The target was a DUF1127 domain-containing protein from Paracoccaceae, with the sequence: MAFAHDVQYLEHSLADRLHLLRAAFVEWNARRAVFRQVTDELSVLSDRDLADLGFSRLDIPRVAREAAAAV

The starting binder was a nanobody (VHH), with the sequence: QVQLQESGGGLVQPGGSLRLSCTASESDIFILVMGWYRQISGKERELVARIKFARDETDYSDSVKGRFTITRDNTKNTVYLQMNSLKRGDTAVYYCNARGFVIAPLRGIWGQGTQVTVSS

The site consisted of several helical stretches and the loop residues between them. Its hydrophobic side chains, including Val38, Leu42, Leu53 and Phe55, lay among the acidic Glu41, Asp52, Asp59 and Glu66 and the basic Arg62. The nanobody reached it with all three binding loops: CDR1 met target Leu53, Phe55, Glu66 and Ala67, CDR2 covered the stretch from Ala51 to Arg62, and CDR3 lay against the helix bearing Glu41. Residues are numbered sequentially along each chain, without an antibody numbering scheme. Every structure and every effect on binding described here was computed, and none was measured.

The starting design served as the incumbent, the best design so far, on which each variant was built and against which it was judged. The first substitution, F101K, replaced a CDR3 phenylalanine that rested on target Val38, Glu41 and Leu42. Predicted affinity decreased sharply, and no reliable bound arrangement emerged. A charged amine was probably a poor fit among these mostly nonpolar neighbours, even with a glutamate nearby.

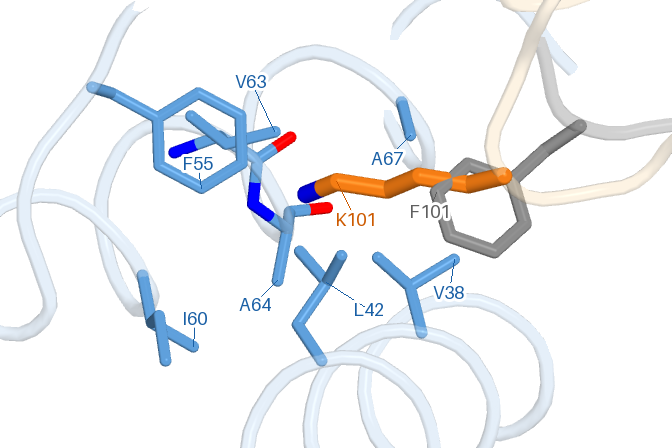
F101K is overlaid on the incumbent's pose near target Val38, Leu42 and Phe55, with the old side chain gray, the new one orange and target residues blue. In every panel, a dashed line is a polar contact in that particular model; the description keeps to bonds found in a majority of the models.

F101L and P105L together altered the same phenylalanine and a CDR3 proline that only grazed target Glu41. This variant greatly underperformed in silico and could not be placed on the target with confidence. Losing the aromatic ring, losing proline's restraint on the loop, or both could have been responsible.

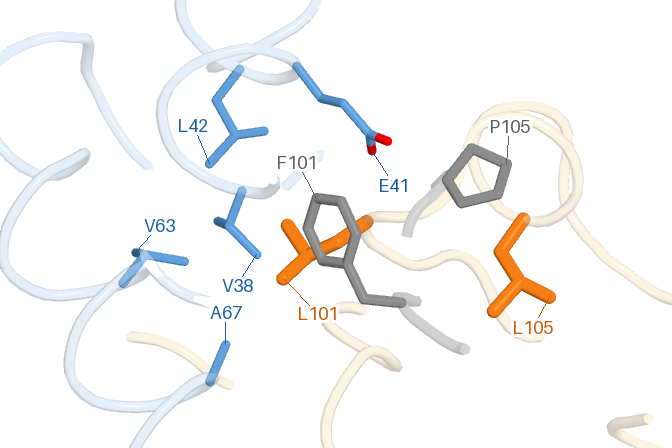
F101L and P105L are shown with target Val38, Glu41 and Leu42.

The next variant combined F30M with L106A. In CDR1, Phe30 had lain against target Glu66 and Ala67, while the backbone of CDR3 Leu106 had hydrogen-bonded to target Glu41. The modelled interaction became much weaker, leaving no dependable structure to inspect. Alanine can make the same backbone bond as leucine, so altered packing or loop shape seemed the likelier cause.

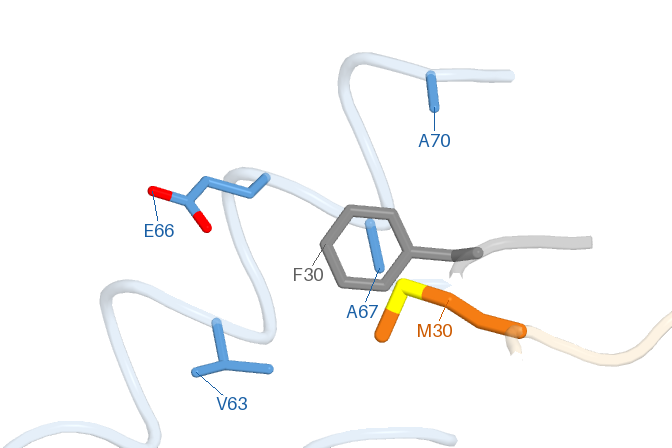
F30M is shown with target Glu66, Ala67 and Ala70.

In CDR2, A54V and R55K replaced an alanine that touched target Phe55 and an arginine that formed a salt bridge with target Asp59 while lying close to target Arg62. Predicted affinity increased greatly, and the variant became the incumbent. Val54 reached target Val63 as well as Phe55, and Lys55 kept the salt bridge while also leaning on Phe55. Elsewhere, binder Arg99 met target Leu53, and binder Lys52 lost its hydrogen bond to the backbone of target Ala51. Fuller hydrophobic packing and less repulsion from Arg62 were both plausible reasons, though their shares could not be separated.

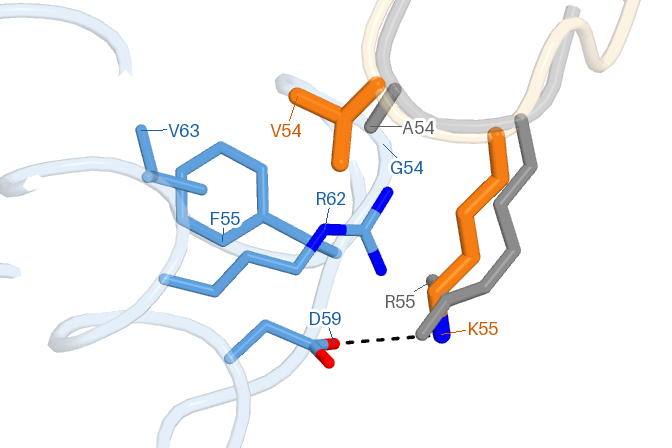
A54V and R55K are shown with target Phe55, Asp59, Arg62 and Val63.

On this background, F101M exchanged the ring lying on target Val38, Glu41 and Leu42 for a flexible thioether chain. The result was expected to be a weaker binder. Methionine touched the same residues, but binder Leu32 and Arg99 both lost contact with target Leu53, suggesting that the change subtly reseated the nanobody.

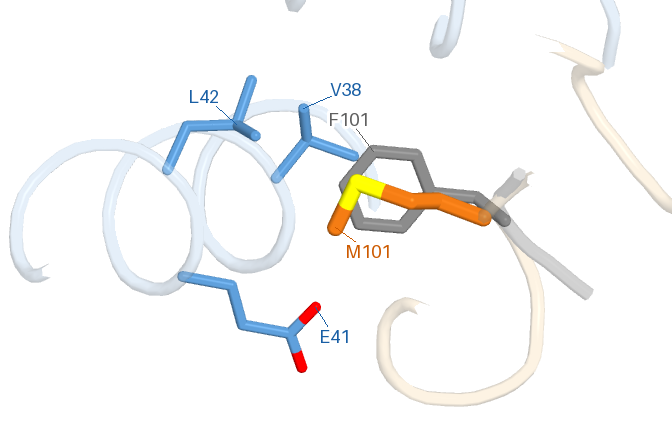
F101M is shown with target Val38, Glu41 and Leu42.

V54Y put tyrosine in place of the valine nestled against target Phe55 and Val63. Predicted affinity decreased steeply, and the binding mode became uncertain. A space that accommodated valine may not have taken a large ring without disturbing the surrounding contacts.

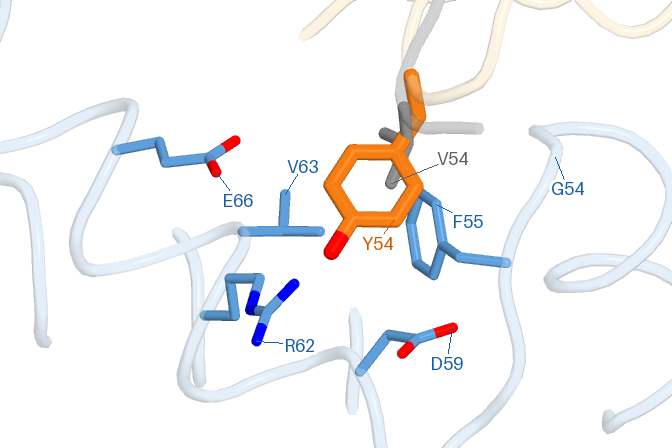
V54Y is shown with target Phe55, Arg62, Val63 and Glu66.

R50G and K55H changed the CDR2 residues that formed salt bridges with target Asp52 and Asp59, respectively. The modelled interaction got far weaker, and no convincing complex was found. Glycine has no side chain and histidine is mostly uncharged at neutral pH, so both charge pairs were probably forfeited.

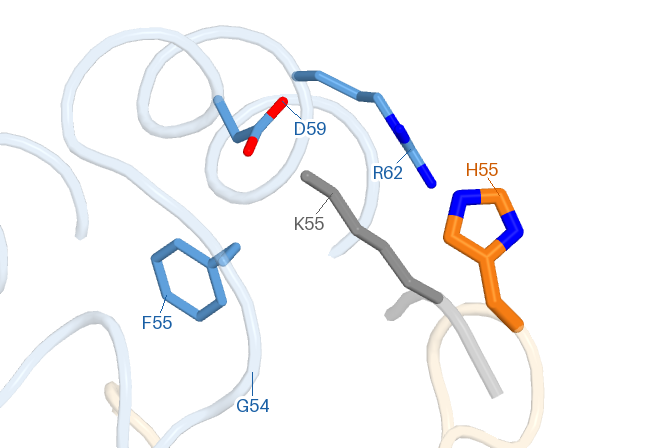
K55H is overlaid on the incumbent's pose beside target Phe55, Asp59 and Arg62.

F53Y was paired with V54G. Binder Phe53 had made no lasting contact with the target, whereas Val54 had touched target Phe55 and Val63. The pair underperformed the incumbent in silico by a wide margin. Tyr53 took over those packing partners and hydrogen-bonded to target Glu66 and, backbone to backbone, to target Leu53. However, Gly54 made no steady contact, and the salt bridge from binder Lys55 to target Asp59 disappeared. The loop apparently rearranged, at a cost that its new contacts did not repay.

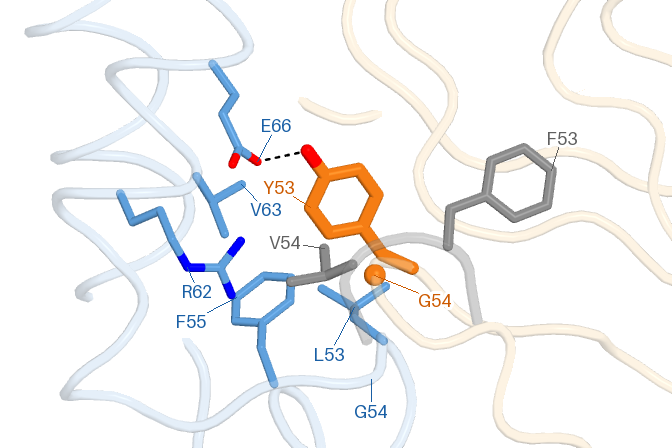
F53Y and V54G are shown with target Leu53, Phe55, Val63 and Glu66.

K52F and G108E replaced a CDR2 lysine lying across target Leu53 and Gly54 and a CDR3 glycine with no stable target contact. This variant outperformed the incumbent in silico, and both substitutions were carried forward. Phe52 covered the same target residues, while Glu108 remained without a partner on the target. An aromatic ring plausibly suited this uncharged patch better than lysine did, although an indirect contribution from Glu108 could not be excluded.

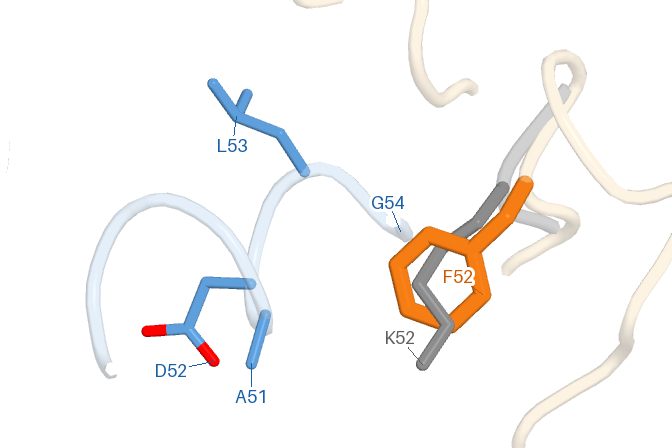
K52F is shown with target Ala51, Asp52, Leu53 and Gly54.

In CDR3, P105S and L106E altered the proline that brushed target Gln37 and Glu41 and the leucine whose backbone bonded to Glu41. Predicted affinity decreased. Ser105 stayed at the fringe and Glu106 kept the backbone bond. Binder Ala104 gained contact with target Val34, but binder Val33 and Lys55 no longer touched target Leu53 and Phe55, respectively. A new carboxylate near Glu41 may have been repelled.

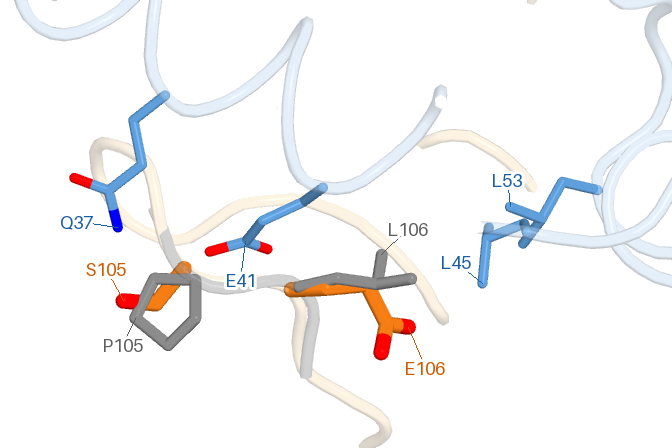
P105S and L106E are shown with target Gln37, Glu41, Leu45 and Leu53.

P105R changed only the proline, with its marginal contacts to target Gln37 and Glu41. The modelled interaction got stronger, making this variant the incumbent. Arg105 formed a salt bridge with Glu41, while binder Phe30 extended to target Ala70 and binder Ala104 to target Val34. The long, positive side chain probably turned an underused position into a useful charge pair.

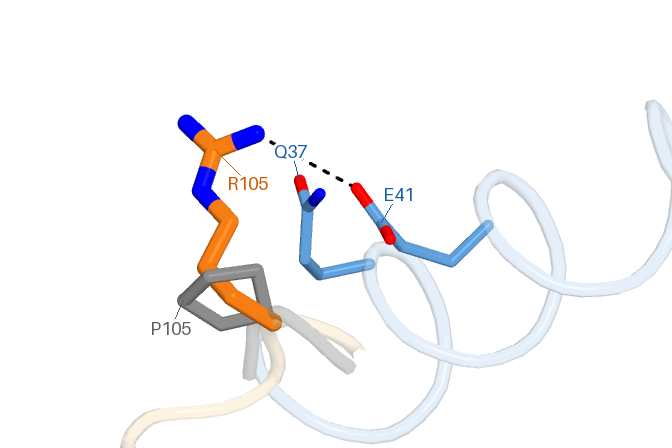
P105R is shown with target Gln37 and Glu41.

R50D and R99W replaced two binder arginines, the first paired with target Asp52 and the second resting on target Leu53. The variant was expected to be a much weaker binder, and it yielded no trustworthy placement. Setting one aspartate opposite another likely turned attraction into repulsion, and the bulky tryptophan may have added crowding.

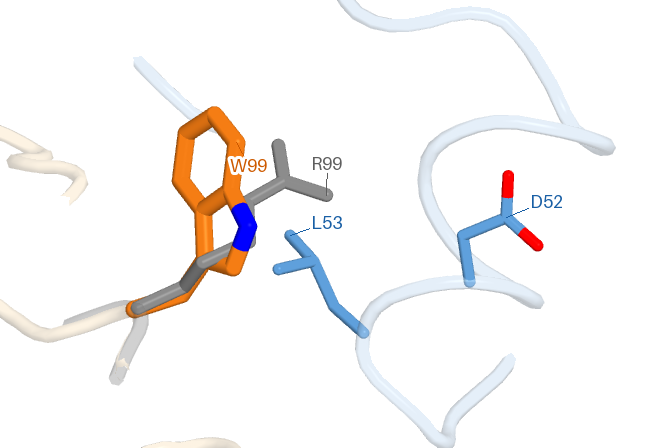
R99W is overlaid on the incumbent's pose beside target Asp52 and Leu53.

L32E substituted glutamate for the CDR1 leucine that sat against target Leu53 and Phe55. A large decrease in predicted affinity followed. Glu32 retained only Phe55. Binder Phe30 withdrew from target Ala67 and Ala70, and binder Val54 from target Phe55, although binder Leu106 picked up Leu53. Placing a charge in the hydrophobic centre of the interface seemed to unsettle its neighbours too.

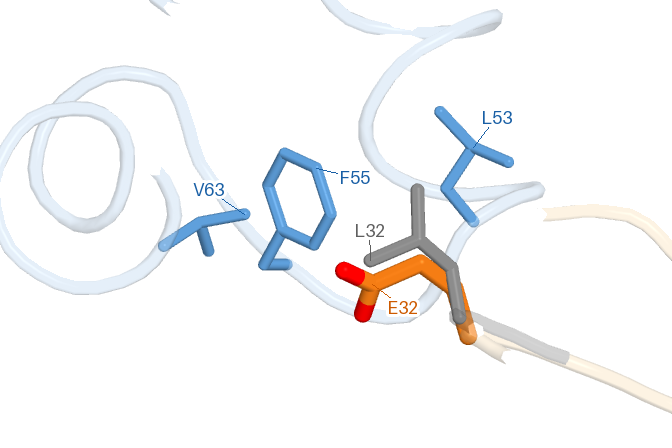
L32E is shown with target Leu53, Phe55 and Val63.

F101L was then made alone, again replacing the ring that contacted target Val38, Glu41 and Leu42. Predicted affinity was essentially unchanged, and the incumbent was retained. Leu101 touched only Val38, and binder Ala104 left target Val34, but binder Leu106 settled against target Glu41 and Leu53, perhaps in compensation. Leucine was therefore tolerated here. This cast suspicion on P105L in the earlier pairing, though the background had since changed.

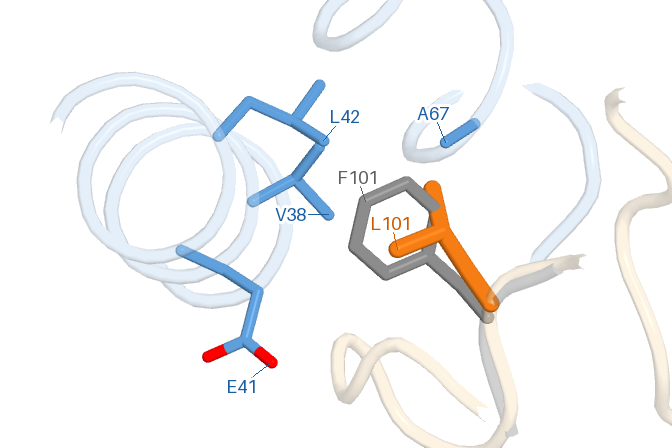
F101L is shown with target Val38, Glu41, Leu42 and Ala67.

L32P and L106P placed prolines where one leucine had packed against target Leu53 and Phe55 and another had made the backbone bond to target Glu41. The variant underperformed heavily in silico, with no well-defined complex. Proline restricts the backbone and lacks an amide hydrogen, so it could have distorted either loop.

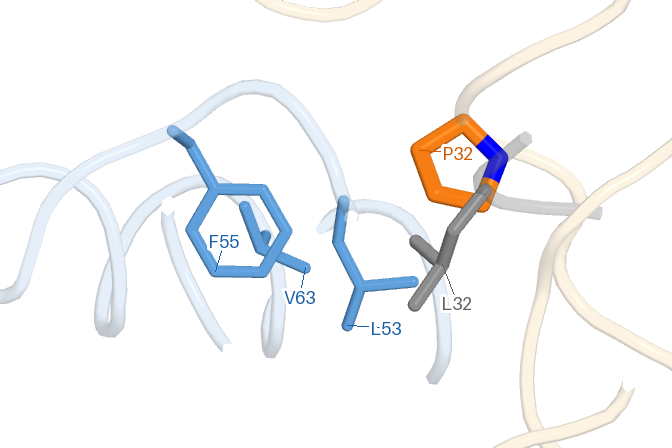
L32P is shown with target Leu53, Phe55 and Val63.

V54W came together with F101R. In the incumbent, Val54 touched target Phe55 and Val63 and bonded through its backbone to target Arg62, while Phe101 lay on target Val38, Glu41 and Leu42. The modelled interaction became far weaker. Trp54 spread over target Phe55, Asp59, Arg62 and Val63 and hydrogen-bonded to Glu66, but Arg101 abandoned the old patch for target Ala67. Binder Phe30 also lost target Glu66 and Ala67. Bulk at position 54 and charge at 101 had each been unfavorable alone, so both probably contributed.

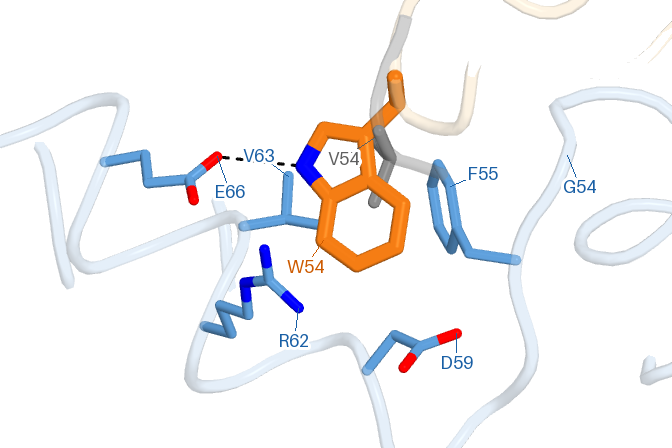
V54W is shown with target Phe55, Asp59, Arg62, Val63 and Glu66.

F101T and R105H changed the phenylalanine on target Val38, Glu41 and Leu42 and the arginine paired with Glu41. This combination was expected to be a weaker binder. Thr101 scarcely reached target Val38 and Ala67. His105 lay against target Gln37 and Glu41, offering a hydrogen bond in place of the salt bridge. Binder Leu106 gained target Leu42 and Leu45, but this apparently did not make up for reduced packing at position 101 and the missing charge pair.

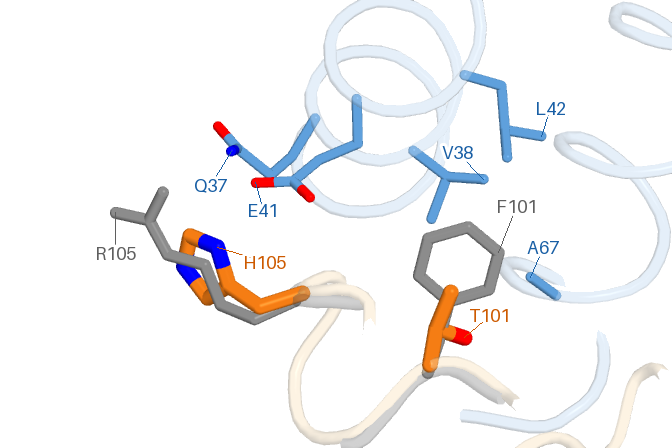
F101T and R105H are shown with target Gln37, Val38, Glu41 and Leu42.

F30M and R50T replaced the ring spanning target Glu66, Ala67 and Ala70 and the arginine bridged to target Asp52. Predicted affinity decreased relative to the incumbent. Met30 kept Glu66 and Ala67 but missed Ala70, and Thr50 had no persistent target contact. Binder Arg99 gained a hydrogen bond to the backbone of Asp52, while binder Val54 lost its bond to target Arg62. The lost salt bridge and the smaller CDR1 footprint were both possible causes.

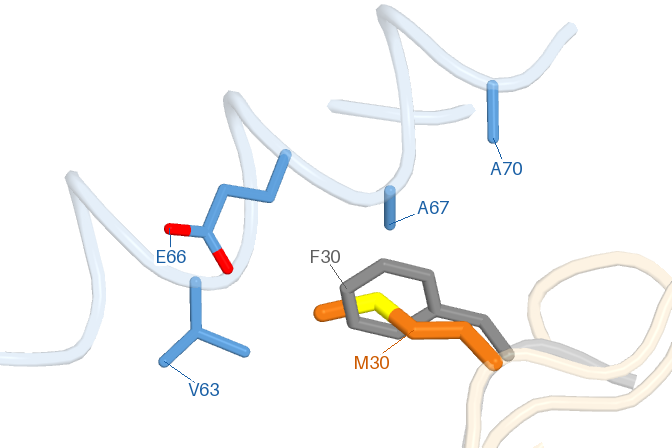
F30M is shown with target Val63, Glu66, Ala67 and Ala70.

The best design overall carried K52F, A54V, R55K, P105R and G108E. Its interface was modelled with confidence, and it was expected to be a far stronger binder than the starting nanobody.

Its sequence was: QVQLQESGGGLVQPGGSLRLSCTASESDIFILVMGWYRQISGKERELVARIFFVKDETDYSDSVKGRFTITRDNTKNTVYLQMNSLKRGDTAVYYCNARGFVIARLREIWGQGTQVTVSS

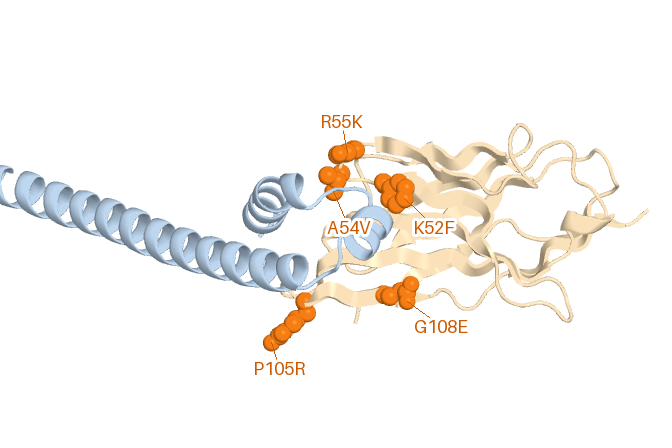
The whole final complex is shown with the target pale blue, the binder pale orange and the side chains that differ from the start as orange spheres.

Taken together, the predictions favored a hydrophobic centre bordered by positive charges. Binder Leu32, Val33, Phe52 and Val54 covered the target surface formed by Leu53, Gly54, Phe55 and Val63, with binder Arg99 also leaning on Leu53. Position 54 did best with a compact, branched side chain. Position 101 called for a sizeable hydrophobic residue facing target Val38, with phenylalanine or, in the final background, leucine serving well, whereas methionine fell short. Phenylalanine was retained at binder position 30, against target Glu66, Ala67 and Ala70, although it was never changed alone.

Around this centre, the favored design paired binder Arg50 with target Asp52, Lys55 with target Asp59 and Arg105 with target Glu41, which also bonded to the backbone of binder Leu106. Of these charge pairs, only the one at position 105 was tested by a single substitution. The predictions disfavored an acid at binder position 32, a base at 101 and large rings at 54. They also went against combinations that removed the salt bridges, put glycine at 54, or introduced proline at 32 and 106. Extra contacts at one position generally brought no predicted benefit when they came at the expense of the established packing and charge pairs.